The target was a PASTA domain-containing protein from Pseudonocardiaceae, or possibly one domain of it: MKTPELVLVPALVGLPAAQAHEVAMAARVVAVDPDPDTPPTVEGTVTAQQPGPGTRVPAGEAVTIWVEPDSGGGGGGGGGNMPRVEPDKPLDGAGAN

The starting design was an 80-residue minibinder: SLAEIRRRRRRGQIFPLVYVRTRRRLGPRISPRTQEIAFDISLRVVNELRARGLLMGLTDRDVRRLAREVAREVRRAAAQ

The predicted pose of the binder on its target:
């Protein structure tokens, strides 16, 4: 009557992606990929979410999750190579030519 | 097989696909009540398909069709 049920966004970061989708559904929210045109990712670990855990939202609200794609090779040490070589936006190696 | 792995992956994610497409068909600004109805109907429909073993083999076209049907039911329920 007044307002629909408000629910708390669960903590999804650190979960396997498949589990994150199930945890979200149980909390009455929906985990979604940032690009709605891609199929949801079920392999990998959730590395970020928006909104954060503990946020009060209406039931059915979408919670965007970012998933690190390579769970098989990258779970414990996947970032072993230099993705963070530069805080710079692009890999500057392609800069001038 | 890789095809079987992809089918299992798709099966585990059918609810978000149906729900997001349903929300898109309902419009950019739906009331919180309509959103809750959309969530509940989408989840019920997907759970019914899961219980009958009908989630395997759903195509993208099938998902779009489901979302269209669910959106119709949501509008009907929201209108009373």
């Amino acid at each position: 009557m007044k307002t629909p049920e408000l629910v708390l966004v669960p903590a999804l970061v650190g979960l396997p992606a498949a589990q994150a989708h199930e945890v979200a559904m149980a909390a009455r929210v929906v985990a979604v990929d940032p690009d709605p045109d891609t199929p949801p990712t079920v392999e990998g670990t959730v590395t970020a979410q928006q909104p954060g855990p503990g946020t009060r939202v209406p039931a059915g609200e979408a919670v965007t999750i970012w998933v690190e794609p390579d769970s098989g090779g990258g779970g414990g040490g996947g970032g072993g190579n230099m993705p963070r070589v530069e805080p710079d936006k692009p890999l500057d190696g392609a800069g001038a030519n | 097989s890789l095809a079987e792995i992809r089918r299992r992956r798709r099966r585990g994610q059918i609810f978000p696909l149906v729900y997001v497409r349903t929300r898109r068909r309902l419009g950019p600004r739906i009331s919180p009540r309509t959103q809750e109805i959309a969530f509940d109907i989408s989840l019920r429909v997907v759970n019914e398909l899961r219980a009958r073993g009908l989630l395997m083999g759903l195509t993208d076209r099938d998902v779009r069709r489901l979302a269209r049907e669910v959106a119709r039911e949501v509008r009907r329920a929201a209108a009373q």

The site ran from a target helix carrying His21 and Met25, across a strand at Val30, to loops that included Arg28, Pro40, Val42 and Ala59 to Glu61. The binder's first helix met it with Gln13, Phe15, Leu17 and Tyr19, and its second with Pro32, Gln35, Glu36, Phe39 and Asp40. All structures and binding effects here were computed, not measured, and may be mistaken. Each round started from the best design so far, the baseline, and was compared with it.

## Round 1: position 13

Changing Gln13 to Glu in the binder's first helix strengthened the modelled interaction. Gln13 had hydrogen-bonded to target His21 and rested against His21, Pro40 and Val42, whereas the similarly sized but negatively charged Glu kept only Val42. These contacts did not explain the gain. Glu13 entered the baseline.

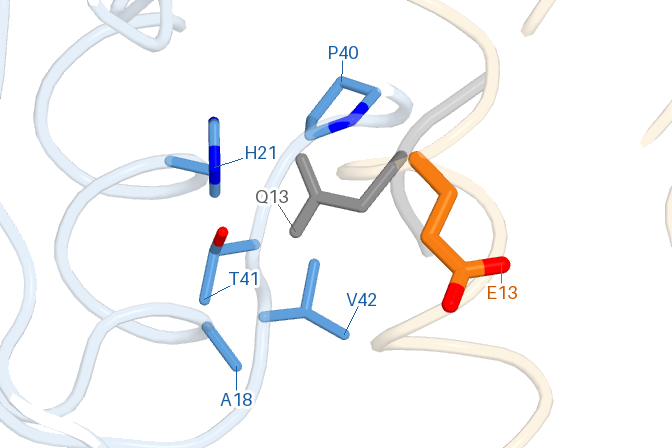
Gln13 to Glu, with the old side chain in gray, the new one in orange, and target Ala18, His21, Pro40, Thr41 and Val42 in blue. Each close-up shows one of several predicted models, with close polar atoms joined by dashes; the text goes by what most predictions agree on, which may be fewer bonds.

## Round 2: positions 8 and 12

Arg8 to Asn in a binder loop, together with Gly12 to Leu in the first helix, gave a better predicted binder. Arg8 had only grazed target Glu22, while Asn hydrogen-bonded to it. Gly12, lacking a side chain, had made little contact, but Leu lay against Ala18, His21 and Glu22 of the target helix. Covering that surface with a nonpolar group plausibly helped, though the two effects could not be separated. Both changes were kept.

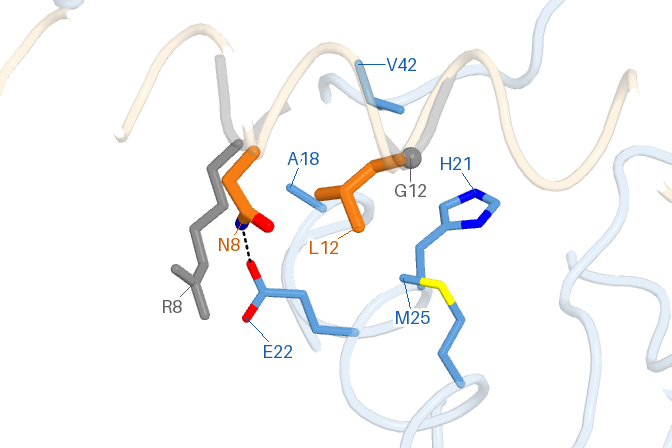
Gly12 to Leu and Arg8 to Asn near target Ala18, His21, Glu22, Met25 and Val42, with the old binder overlaid on the new pose.

## Round 3: position 9

Arg9 to Tyr, in the same loop, was favored by the calculation. Arg9 had touched target Val42 and formed a salt bridge with Glu43, whereas Tyr merely brushed Pro39. The binder shifted, bringing its Arg11, Leu12 and Leu17 against target Met25, Val42 and Asp37 respectively, although Asn8 lost its hydrogen bond. The benefit may have come from this new seating more than from the ring's own contact. Tyr9 was carried forward.

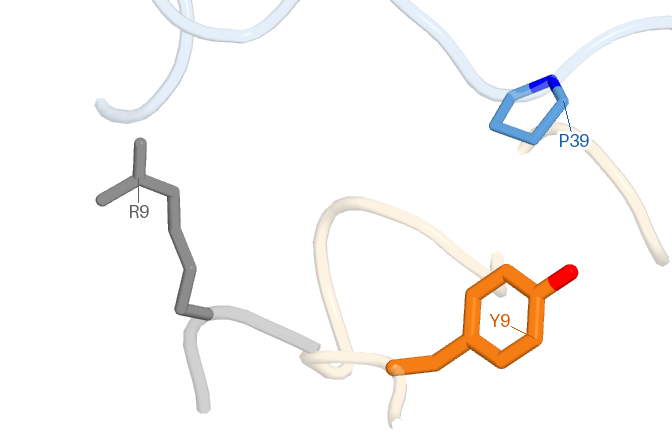
Arg9 to Tyr beside target Pro39, with the old binder overlaid on the new pose.

## Round 4: position 40

With Asp40 changed to Phe in the second helix, the modelled interaction became much weaker. Asp40 had formed a salt bridge with target Arg28. The ring still lay against that arginine but offered no opposite charge, suggesting that the charge pairing mattered more than contact alone. Asp40 stayed.

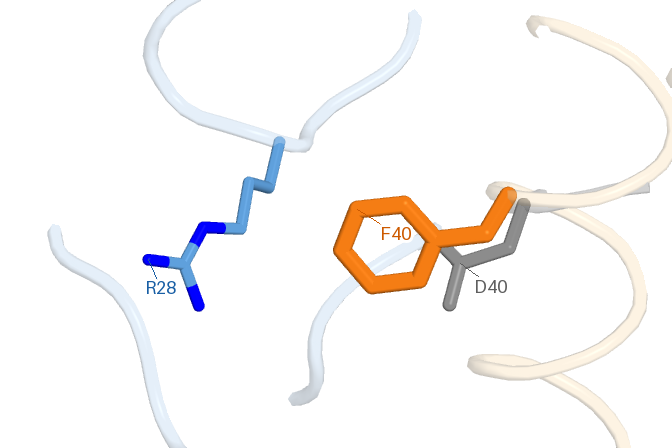
Asp40 to Phe next to target Arg28.

## Round 5: positions 10 and 21

Arg10 to Ile in the loop and Arg21 to Asn in the first helix made a far poorer predicted binder. Arg10 had only skimmed target Val42, but Arg21 had held target Asp37 through a salt bridge and a hydrogen bond to its backbone. Neither replacement made a lasting contact. Losing the hold on Asp37 seemed the likelier cause, though it was not isolated. Both changes were dropped.

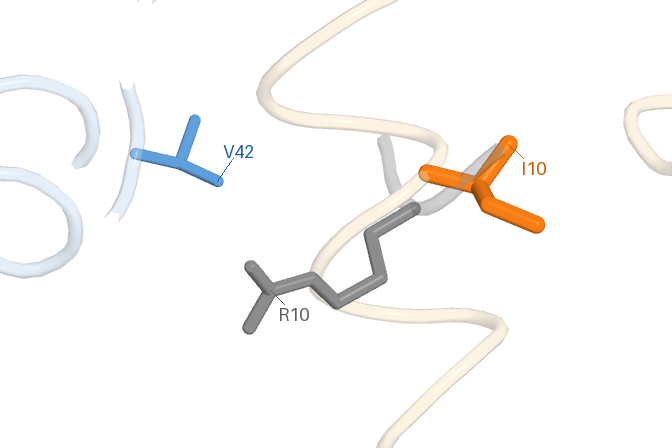
Arg10 to Ile near target Val42.

## Round 6: position 12

Leu12 to Lys was strongly disfavored by the calculation. Leu had nestled among target Ala18, His21, Glu22 and Val42. Lys found no stable partner, not even the acidic Glu22, and binder Arg11 lost its own salt bridge to that residue. This partly nonpolar patch apparently suited a hydrophobic side chain better than a flexible, charged one. The baseline kept Leu12.

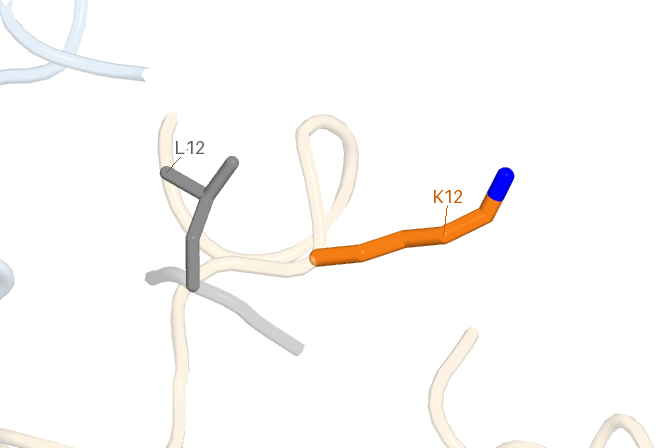
Leu12 to Lys, with the old binder overlaid on the new pose and no target residue near enough to draw.

## Round 7: position 35

Changing Gln35 to His in the second helix weakened the modelled interaction. Gln had hydrogen-bonded to the backbone of target Ala59 and to Glu61 while lying against Gly60. His retained only the Glu61 bond, and binder Tyr19 also lost its packing against Gly60. A rigid ring probably could not follow this loop as the flexible glutamine had. The change was discarded.

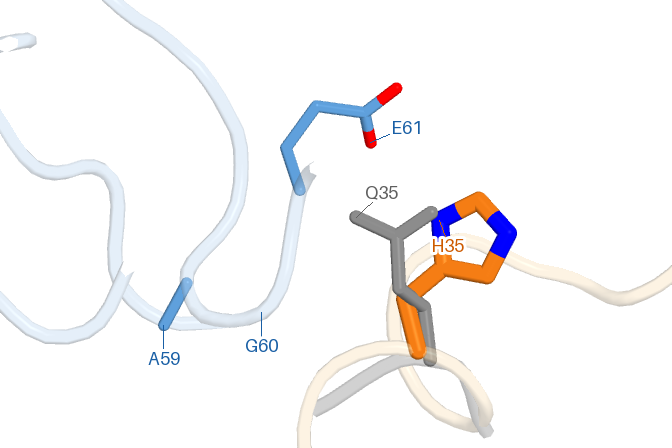
Gln35 to His by target Ala59, Gly60 and Glu61, with the old binder overlaid on the new pose.

## Round 8: position 17

Leu17 to Val, in the first helix, produced a much poorer predicted binder. Leu had stretched along target Asp37, Thr38 and Pro39, while Val scarcely reached Pro39 and Pro40. Binder Arg21 and Arg64 also lost their salt bridges to Asp37. The shorter, beta-branched side chain may have failed to support that loop where the arginines could engage it. Leu17 remained.

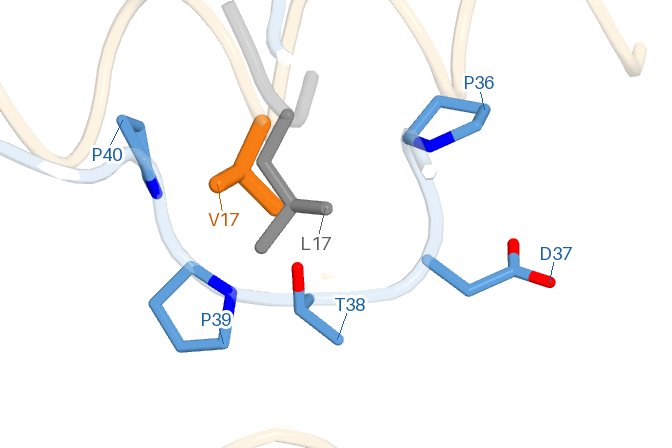
Leu17 to Val along target Pro36 to Pro40.

## Round 9: positions 11 and 21

Arg11 to Ile, paired with Arg21 to Asn, left the modelled interaction far weaker. From the first helix, Arg11 had formed a salt bridge with target Glu22 and leaned on Met25, while Arg21 had paired with target Asp37. Neither new residue engaged the target consistently. Removing charge pairs on both sides of the site was a likely cause, with each one's share unknown. Neither change was kept.

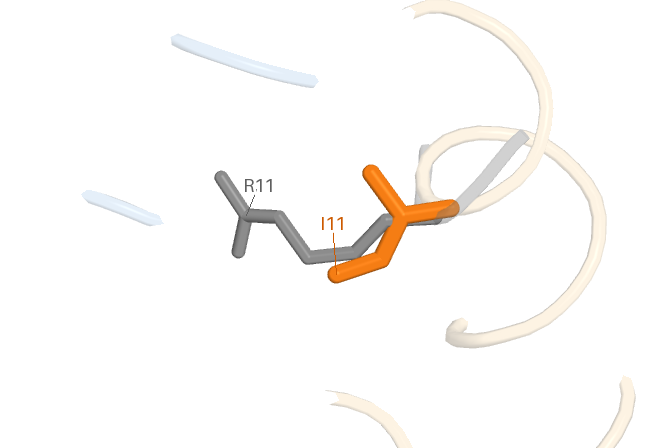
Arg11 to Ile, with the old binder overlaid on the new pose and no target residue within drawing range.

## Round 10: position 17

Leu17 to Ile was disfavored by the calculation, though less heavily than Val. Ile touched target Pro40 instead of Asp37, Thr38 and Pro39, and binder Arg21 lost its hydrogen bond and salt bridge to Asp37. Since Ile matches Leu in size but branches near the backbone like Val, shape appeared to matter as well as hydrophobicity. The baseline stood.

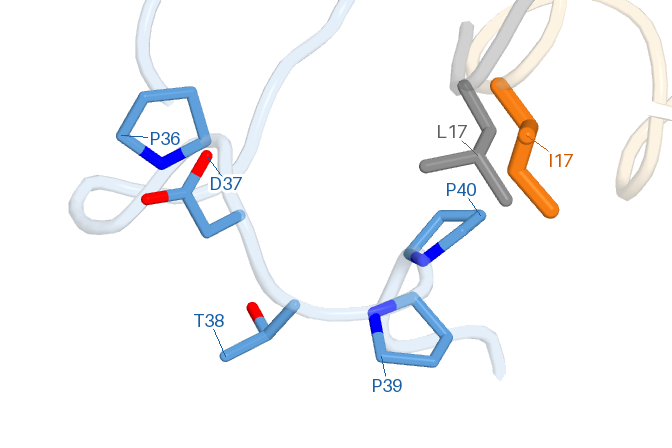
Leu17 to Ile along target Pro36 to Pro40.

## Round 11: positions 9 and 32

Combining Tyr9 to Phe in the loop with Pro32 to Glu in the second helix yielded a far poorer predicted binder. Phe lost the faint contact with target Pro39, while Glu met target Pro4 and Pro58 just as proline had. Binder Arg11, Leu12 and Arg24 lost some packing, but the contacts at the changed positions did little to explain so large a drop. Both changes were set aside.

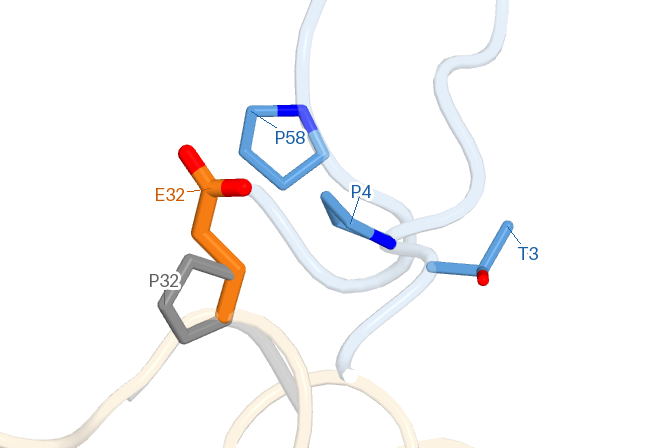
Pro32 to Glu near target Thr3, Pro4 and Pro58.

## Round 12: position 15

When Phe15 was changed to Leu in the first helix, the modelled interaction got weaker. The ring had spanned target Met25 and Val30, but Leu reached only Met25. Binder Leu43 gained contact with Met25 without making up the difference. A smaller hydrophobic group seemed unable to bridge the target's helix and strand, and Phe15 was retained.

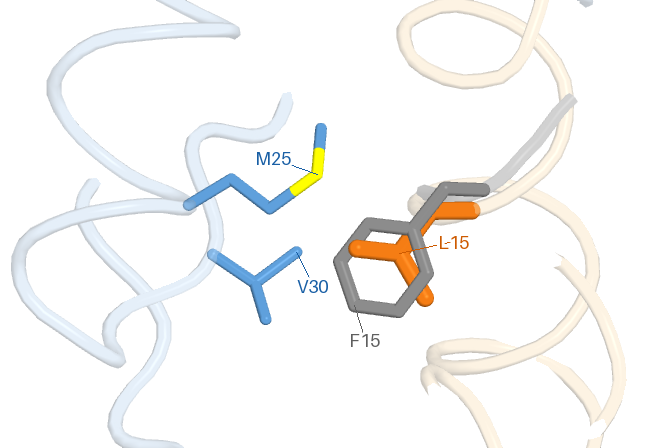
Phe15 to Leu beside target Met25 and Val30.

## Round 13: position 20

Val20 to Leu, also in the first helix, was heavily disfavored by the calculation. Val had sat against target Pro36, whereas Leu met Val32 and the binder moved. Its Arg11, Leu12 and Leu17 lost contact with target Met25, Val42 and Asp37 respectively, although Asn8 and Tyr9 found new partners. The extra length may have pushed the helix out of place. Val20 stayed.

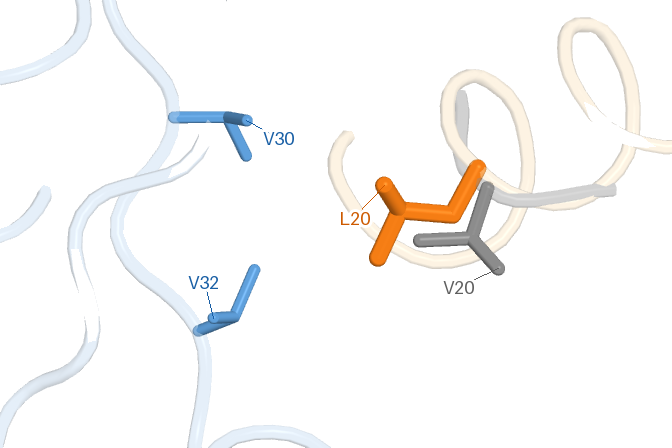
Val20 to Leu near target Val30 and Val32, with the old binder overlaid on the new pose.

## Round 14: position 39

Phe39 to Val in the second helix sharply weakened the modelled interaction. Phe had covered target Met25, Arg28, Val29, Val30 and Gly60. Val reached only Gly60, and the binder settled differently. The broad ring probably served as a central anchor that a small side chain could not replace. The change was rejected.

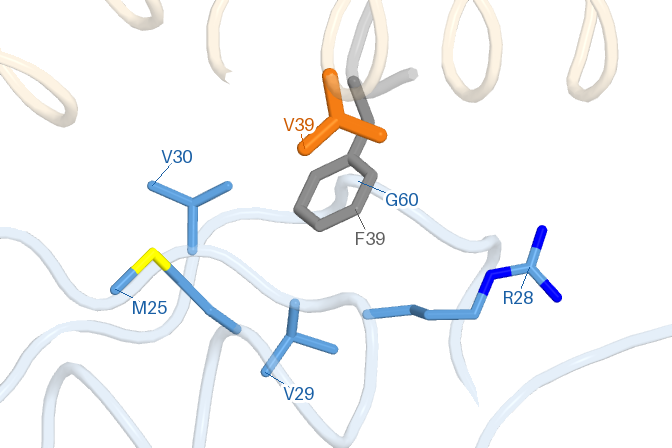
Phe39 to Val among target Met25, Arg28, Val29, Val30 and Gly60.

## Round 15: position 15

Phe15 to Ser gave a much poorer predicted binder. Ser lost target Val30 and hardly met Met25, the binder shifted, and its Arg11 separated from target Glu22 and Met25. With the milder loss for Leu, this suggested that the penalty grew as nonpolar surface was removed here. The baseline kept Phe15.

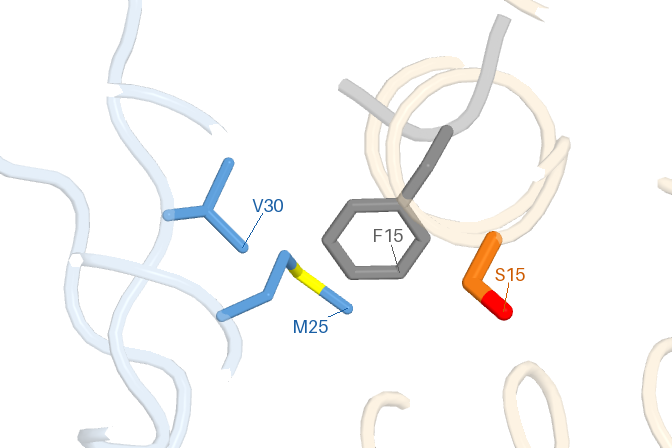
Phe15 to Ser beside target Met25 and Val30.

## Round 16: position 43

Leu43 to Ala in the second helix was disfavored by the calculation. Leu had made only glancing contact with target Met25, and Ala made none that persisted. Binder Arg11 also lost Met25, and Arg21 lost its salt bridge to target Asp37, so Leu43 may have supported the interface indirectly. It was left in place.

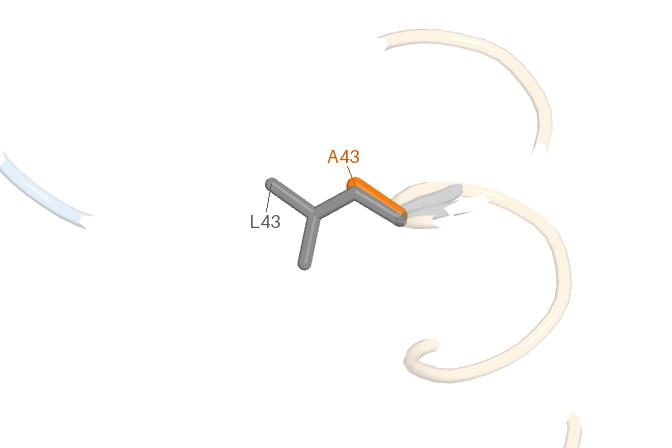
Leu43 to Ala, with the old binder overlaid on the new pose and no target residue close enough to show.

## The resulting design

The best design was the one from round 3, carrying Arg8 to Asn, Arg9 to Tyr, Gly12 to Leu and Gln13 to Glu. It was a far better predicted binder than the start, with a confidently modelled interface.

Its sequence was: SLAEIRRNYRRLEIFPLVYVRTRRRLGPRISPRTQEIAFDISLRVVNELRARGLLMGLTDRDVRRLAREVAREVRRAAAQ

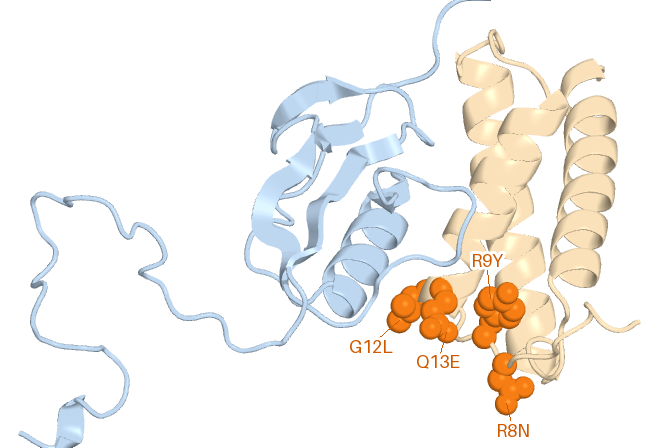
The final complex, with the target in pale blue, the binder in pale orange, and side chains that differ from the start as orange spheres.

## What this target wanted

The predictions favored large aromatic side chains at binder positions 15 and 39, over target Met25 and Val30. Around them, the preferred nonpolar shapes were specific: Leu12 against the target helix, Leu17 along target Asp37 to Pro39, a compact Val20 at target Pro36, and Leu43 at the edge.

The favored polar pattern paired binder Asp40 and Glu36 with target Arg28, Arg11 with target Glu22, and Arg21, Arg24 and Arg64 with target Asp37, while Gln35 hydrogen-bonded to target Ala59 and Glu61. Of these, only Asp40 and Gln35 were changed alone. Binder Glu13 and Tyr9 were also favored, for less clear reasons.

The calculations argued against shrinking the central aromatics, putting lysine at position 12, using beta-branched residues at 17, lengthening 20 or trimming 43. They also disfavored histidine at 35 and designs that removed the charged partners of target Arg28, Glu22 and Asp37.